# Mutating a nanobody against a Sphingopyxis DUF1579 protein

Our target was a DUF1579 domain-containing protein from Sphingopyxis, possibly just one domain of it: MGGGGLIAPATPAESPSLAAWHGSWSGAGEAFGKPATATLEIAPGEGGATSLAYRLSIDGTPPVHYSAEADYGLDTKGRVSGKWTDSYGRTRPVSGGIEGPVWWTHWGSADVEIGRSTYALDTDGTLTVSDSVLQADGGWRVFAVLHYRRNKG

Our starting nanobody, numbered sequentially rather than by an antibody scheme, was: QVQLVESGGGSVQAGGSLRLSCAASGRTFIILNMAWFRQAPGKERENVAVISSISGRTYYAESVKGRFTISRDNAKNTVYLQMNSLKPEDTAVYYCAAIVGIFGGSRDESDFDYWGQGTQVTVSS

Predicted structure:
Amino acid sequence: MGGGGLIAPATPAESPSLAAWHGSWSGAGEAFGKPATATLEIAPGEGGATSLAYRLSIDGTPPVHYSAEADYGLDTKGRVSGKWTDSYGRTRPVSGGIEGPVWWTHWGSADVEIGRSTYALDTDGTLTVSDSVLQADGGWRVFAVLHYRRNKG
Amino acid sequence: QVQLVESGGGSVQAGGSLRLSCAASGRTFIILNMAWFRQAPGKERENVAVISSISGRTYYAESVKGRFTISRDNAKNTVYLQMNSLKPEDTAVYYCAAIVGIFGGSRDESDFDYWGQGTQVTVSS
């Protein structure tokens, strides 16, 4: 009965996986210095990929809304690659990696602005997502931090 | 939806200065990277400068470095282009443009979602 059924196990020792991040998540925190709420839907996609749907609302009168969808592939060494398509119709490549409970991505470019996002699973069942950009002085400036819990389904 | 309105264009002798302004309507200004593009007669539109919403970092076309300065005032929802040491080659229609700066920006005109109507700058020798 080898390790295979219809679906390969999500945690084989030799195959890194984003399965731990799957879920319907609701979050709150700050974005652009203002209170914000967001949702994340992270699920299996086609061909072993991971799909992500992101909706962000930044407090205001009226609120500022942003949404995006992404597809991520993962190689045998835990390297992440994918694309991010936002509500303004743009698609951008993303790259990154996974190590333990932390999944990160990098986006942007040196001639505009380089950014980084981290998706950190905490032991209490929460997910913390931080978004930052690289400043001219070499430091990272966080512009959004949201703390999510899985929705009761 | 964002609307952009440029002002400050006009005629000036070579060596002179002008300051362009772009007023943005709407409440999304804080998430927008703002840019100036220009189009001279018979030429393709080109990026002149970009300023990031998040970090305030700026980027310039090589032809204007040291002479032009882009800046923004988030309280007034306004972006500026200070143009010094103007040359006849700077004669163009100048456009204000905006792109959502979350998760990456651009200098490619085809990526910008919002555009002003343009303001004429004429530099005489």

Every structure, and every gain, loss or tie, was a computational estimate rather than a measurement.

1. We began with Y59A/F103K. In CDR2, Tyr59 lay against target Asp111 and Val112; in CDR3, Phe103 sat among target Tyr54, Tyr66, Trp84, Trp107 and Asp131. Predicted binding improved, making this the best design so far. Ala59 only grazed target Asp111, while Lys103 lay along target Trp84, Arg92 and Trp107 and hydrogen-bonded to Ser117. Lysine's greasy stem and polar tip may suit that mixed pocket, though neither mutation was tested alone.

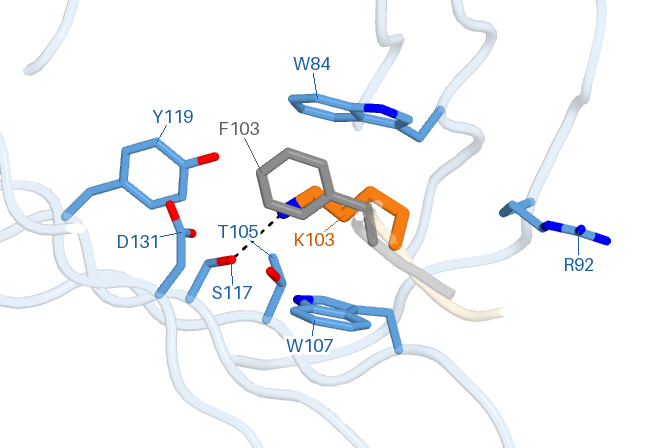
F103K, with the old side chain gray, the new one orange and target residues, including Trp84, Trp107 and Ser117, blue. Here and below, any dashes link polar atoms that lie close in one sampled model; the text follows the consensus of the predictions, so the two can differ.

2. Next came N33L in CDR1, where the asparagine just brushed target Val112. Against the best design so far, the modelled hold was looser, so Asn33 stayed. Leucine settled against Val112, while binder Ile31 left target Phe32 and Val64. A polar side chain may fit better here, near target Glu113.

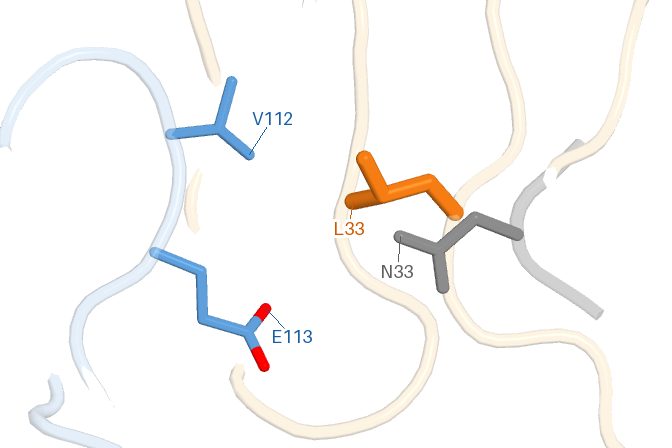
N33L beside target Val112 and Glu113.

3. K103T/D113N changed the pocket lysine and CDR3's Asp113, which formed a salt bridge with target Arg90. The predicted verdict was a loss. Thr103 reached only target Trp84, and Asn113 traded the bridge for contacts with target Tyr88. Either the shorter reach or the missing charge could have been responsible.

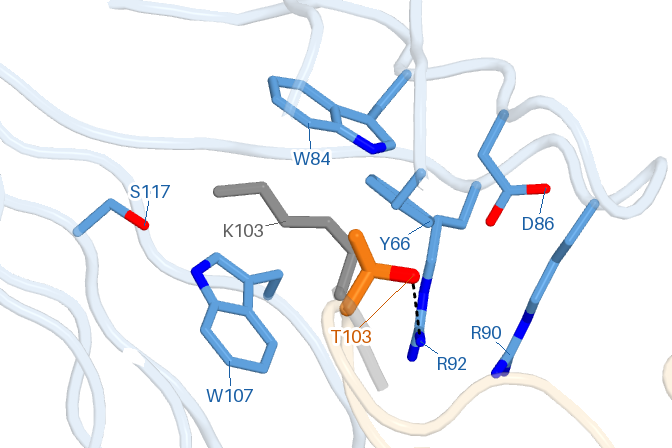
K103T near target Trp84, Arg92, Trp107 and Ser117.

4. S53R replaced a CDR2 serine that skimmed target Phe32. Binding probably improved, and this variant became the best design so far. The arginine found no lasting partner, but the nanobody shifted, bringing its Arg27 onto target Val64 and its Phe29 onto target Lys34 and Ile58. The benefit therefore seemed indirect.

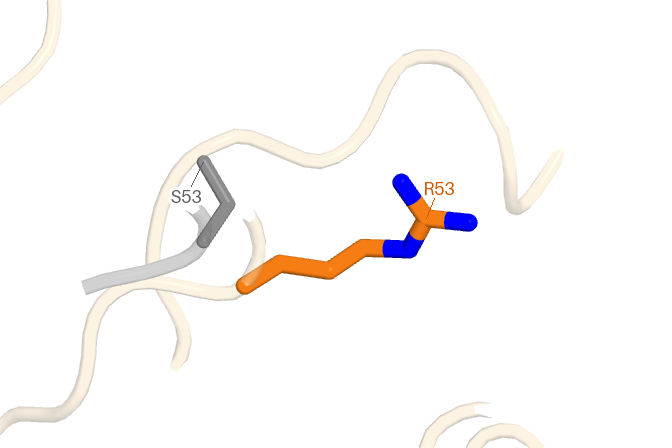
S53R, with the old binder laid onto the new pose and no target residue close enough to draw.

5. F29Y/A59Y added a hydroxyl to CDR1's Phe29, which touched target Phe32, Lys34, Ile58 and Val64, and restored tyrosine at 59, where alanine now met target Val112. The computed hold was firmer than that of the best design so far, and both mutations were carried forward. Tyr29 kept all those partners except Phe32, and Tyr59 covered target Asp111 and Val112. The larger surface at 59 may have helped, but the credit could not be divided.

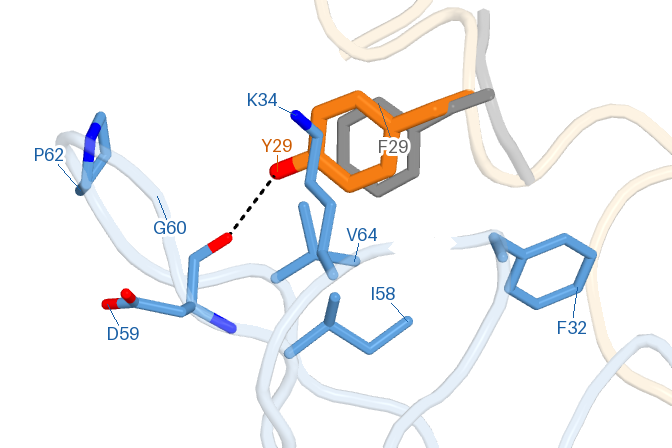
F29Y among target Phe32, Lys34, Ile58 and Val64.

6. G105E/Y114F altered CDR3, where Gly105's backbone hydrogen-bonded to target Ser109 and Tyr114 rested on target Tyr88. The predicted verdict was a heavy loss. Glu105 gave up those bonds and pressed against target Gly108, Val112 and Glu113, while Phe114 hardly reached Tyr88. Placing one acid beside another may have been costly, although the second mutation clouded that reading.

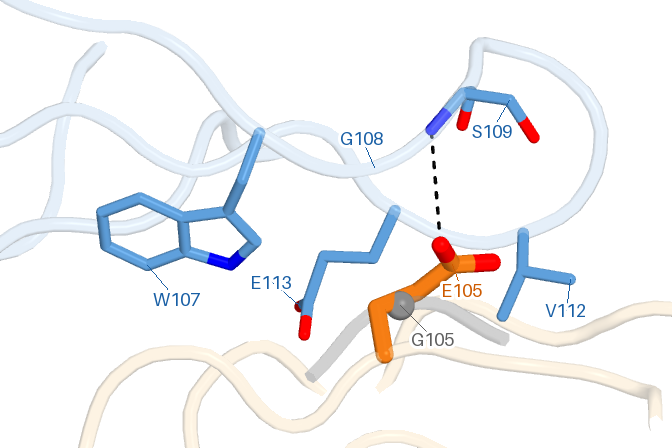
G105E near target Gly108, Ser109, Val112 and Glu113.

7. S52A removed a CDR2 hydroxyl that hydrogen-bonded to target Glu113. Predicted binding deteriorated sharply. Alanine still touched the glutamate but could not bond to it, and binder Ile30 and Tyr114 lost their contacts with target Phe32 and Tyr88, respectively. The damage may thus have involved both the bond and the wider fit.

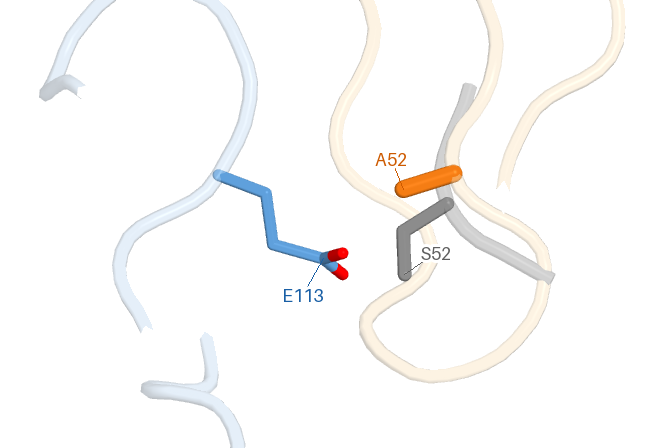
S52A beside target Glu113.

8. S52A/Y114T removed that hydroxyl again, along with the ring resting on target Tyr88. The modelled hold was neither firmer nor looser than that of the best design so far, which we retained. Thr114 had no stable contact, while binder Ser55 gained a backbone hydrogen bond to target Glu113. That may have compensated, though the contacts did not explain how Y114T offset the loss. Ser52's bond was apparently dispensable in this setting.

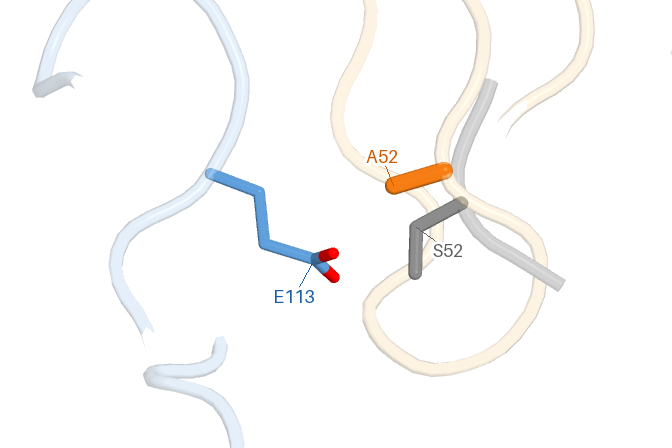
S52A, from the double variant, beside target Glu113.

9. Y29F/K103S changed the ring on target Lys34, Ile58 and Val64, and the lysine spanning target Trp84, Val94, Trp107 and Ser117. The predicted verdict was a large loss. Phe29 kept the same partners. Ser103 hydrogen-bonded to target Arg92 and touched Trp107, but missed Trp84, Val94 and Ser117. An underfilled pocket was the likelier cause, echoing the variant with threonine there.

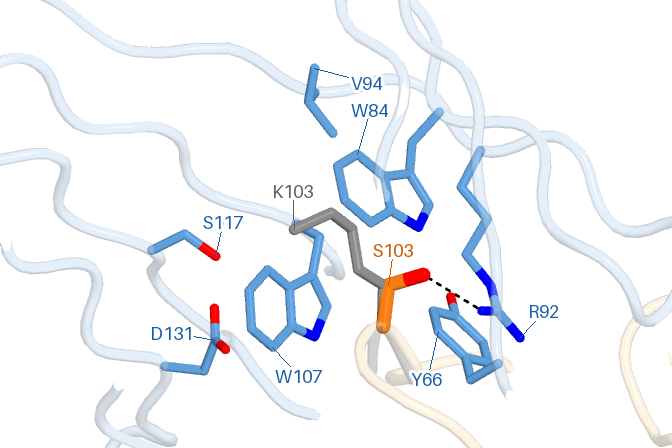
K103S near target Trp84, Arg92, Val94, Trp107 and Ser117.

10. S55Y/V100I enlarged CDR2's Ser55, hydrogen-bonded to target Glu113, and CDR3's Val100, which leaned on target Tyr88 and bonded through its backbone to Arg90. Binding probably deteriorated severely. The nanobody could not be placed reliably, so we had no new contacts to interpret. Crowding by tyrosine was only a guess.

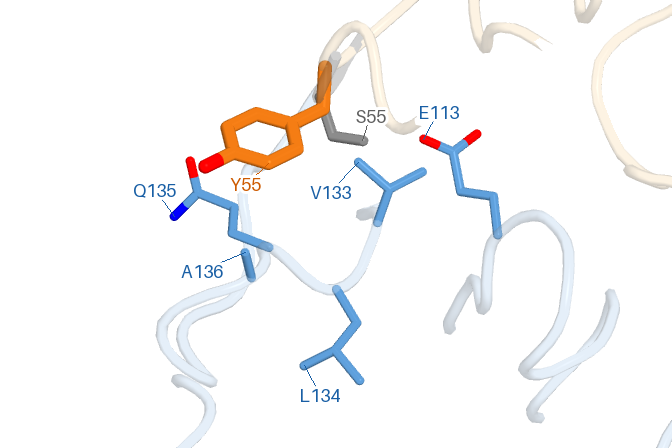
S55Y near target Glu113, Val133 and Gln135.

11. L32M/R57V changed CDR1's Leu32, against target Phe32 and Phe143, and CDR2's Arg57, hydrogen-bonded to the target backbone at Ala110 and Val112. The computed hold matched that of the best design so far, and neither mutation was kept. Methionine preserved both aromatic contacts, and valine met target Gln135 and Ala136, perhaps making up for the lost bonds.

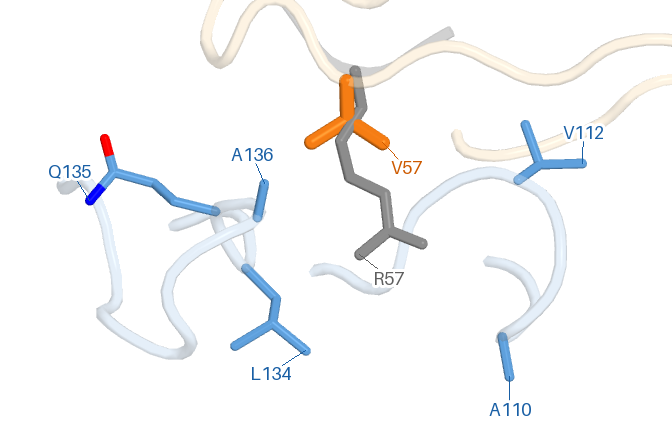
R57V near target Ala110, Val112, Gln135 and Ala136.

12. S52Q/R107G lengthened the serine bonded to target Glu113 and removed CDR3's Arg107, which bridged to target Asp111 and lay on Val112. The predicted verdict was a steep loss. Gln52 bonded to the Val112 backbone instead, Gly107 scarcely touched the target, and binder Asn33 lost a hydrogen bond to Glu113. Together, the mutations probably weakened the polar network around this acidic patch.

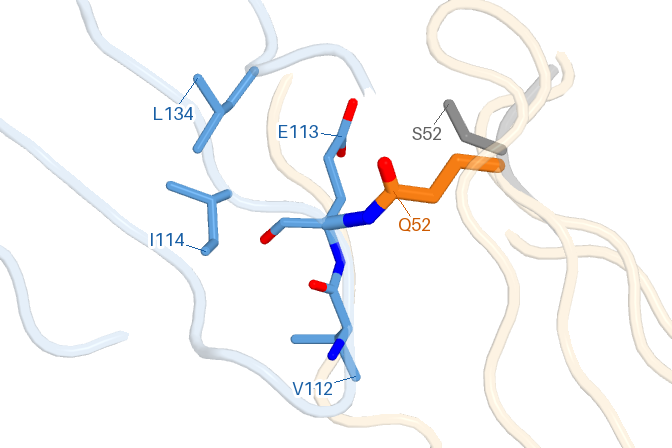
S52Q beside target Val112, Glu113 and Leu134.

13. I99L/D113N changed CDR3's Ile99, which grazed target Arg90 and Arg92, and Asp113, which touched target Tyr88 and bridged to Arg90. Predicted binding persisted about unchanged, so we kept neither. Leu99 lay against Arg90, and Asn113 hydrogen-bonded to it. The charge at binder position 113 seemed replaceable here, hinting that threonine had caused the earlier K103T/D113N loss.

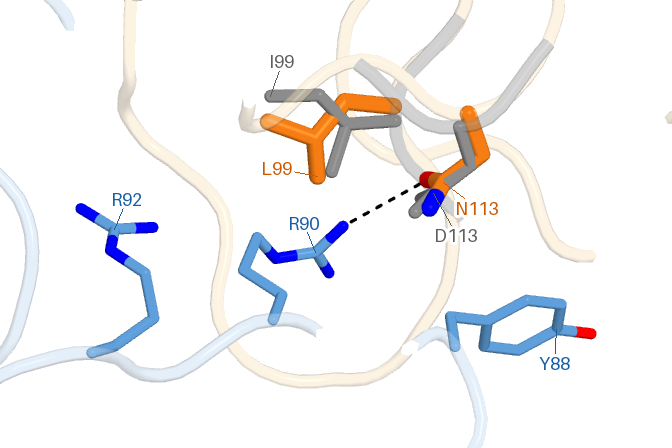
D113N and I99L beside target Tyr88, Arg90 and Arg92.

14. K103R exchanged the lysine between target Trp84, Trp107 and Ser117 for another long, basic residue. The modelled hold was no firmer or looser than that of the best design so far, and lysine stayed. Arginine retained those partners, lost target Val94 and added a salt bridge to target Asp131. Reach and a polar tip apparently mattered more than an extra ion pair.

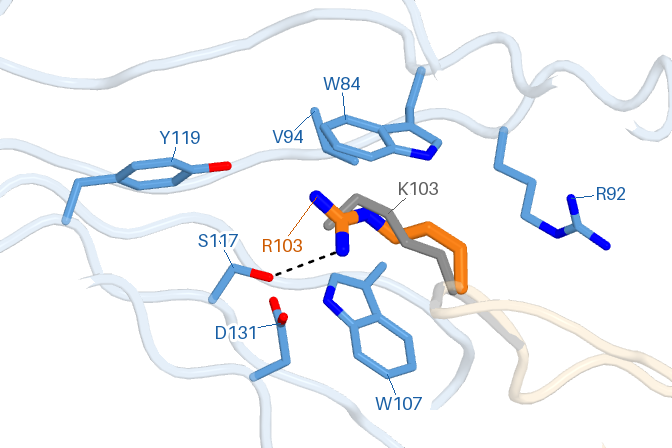
K103R among target Trp84, Trp107, Ser117 and Asp131.

15. G101N/D113T changed CDR3's Gly101, lightly touching target Phe32 and Tyr66, and the aspartate bridged to target Arg90. The predicted verdict was a major loss. Asn101 pressed on Tyr66, Thr113 hydrogen-bonded to Arg90, and binder Ile30, Leu32 and Tyr59 each lost target contact. Since asparagine had been tolerated at 113 alongside I99L, the lost glycine was the stronger suspect, perhaps through crowding or reduced flexibility.

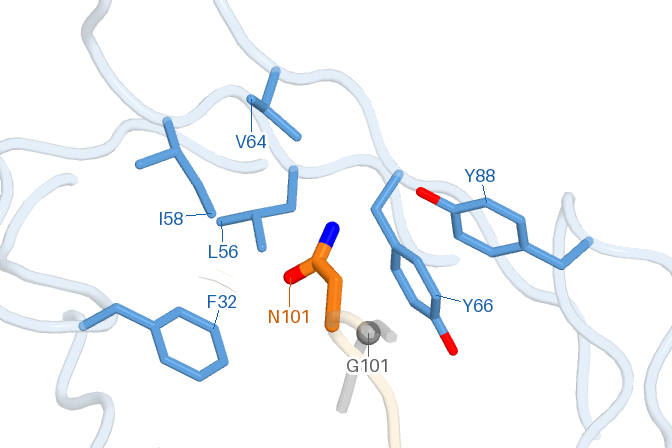
G101N near target Phe32, Val64, Tyr66 and Tyr88.

The overall best came from variant 5 and carried F29Y/S53R/F103K. It had a confidently modelled interface and was predicted to bind far better than the starting design: QVQLVESGGGSVQAGGSLRLSCAASGRTYIILNMAWFRQAPGKERENVAVISRISGRTYYAESVKGRFTISRDNAKNTVYLQMNSLKPEDTAVYYCAAIVGIKGGSRDESDFDYWGQGTQVTVSS

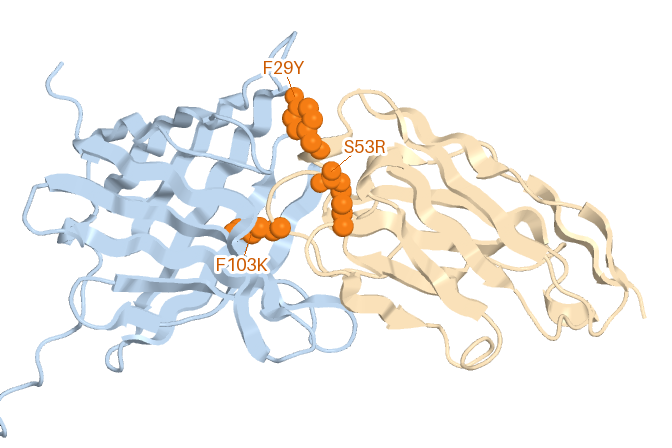
The final complex, with the target pale blue, the binder pale orange and side chains differing from the start as orange spheres.

So what did this target want? The predictions favored a long, basic side chain at binder position 103, lying along target Trp84 and Trp107 and reaching Ser117. They favored hydrophobic cover from binder Tyr29, Ile30, Leu32, Ile54 and Ile102 across the surface around target Phe32, Val64 and Phe143, with Arg53 apparently helping through the pose.

The favored design met target Glu113 with small polar residues at binder positions 33, 52 and 55, and target Asp111 and Val112 with binder Tyr59 and Arg107. Binder Val100, Asp111 and Asp113 engaged the target's patch of Tyr88, Arg90 and Arg92.

The predictions disfavored leucine at binder position 33 and alanine alone at 52. With less certainty, because these mutations came in pairs, they also argued against shortening 103, stripping Arg107, adding bulk at 52 or 55, and replacing Gly101 or Gly105.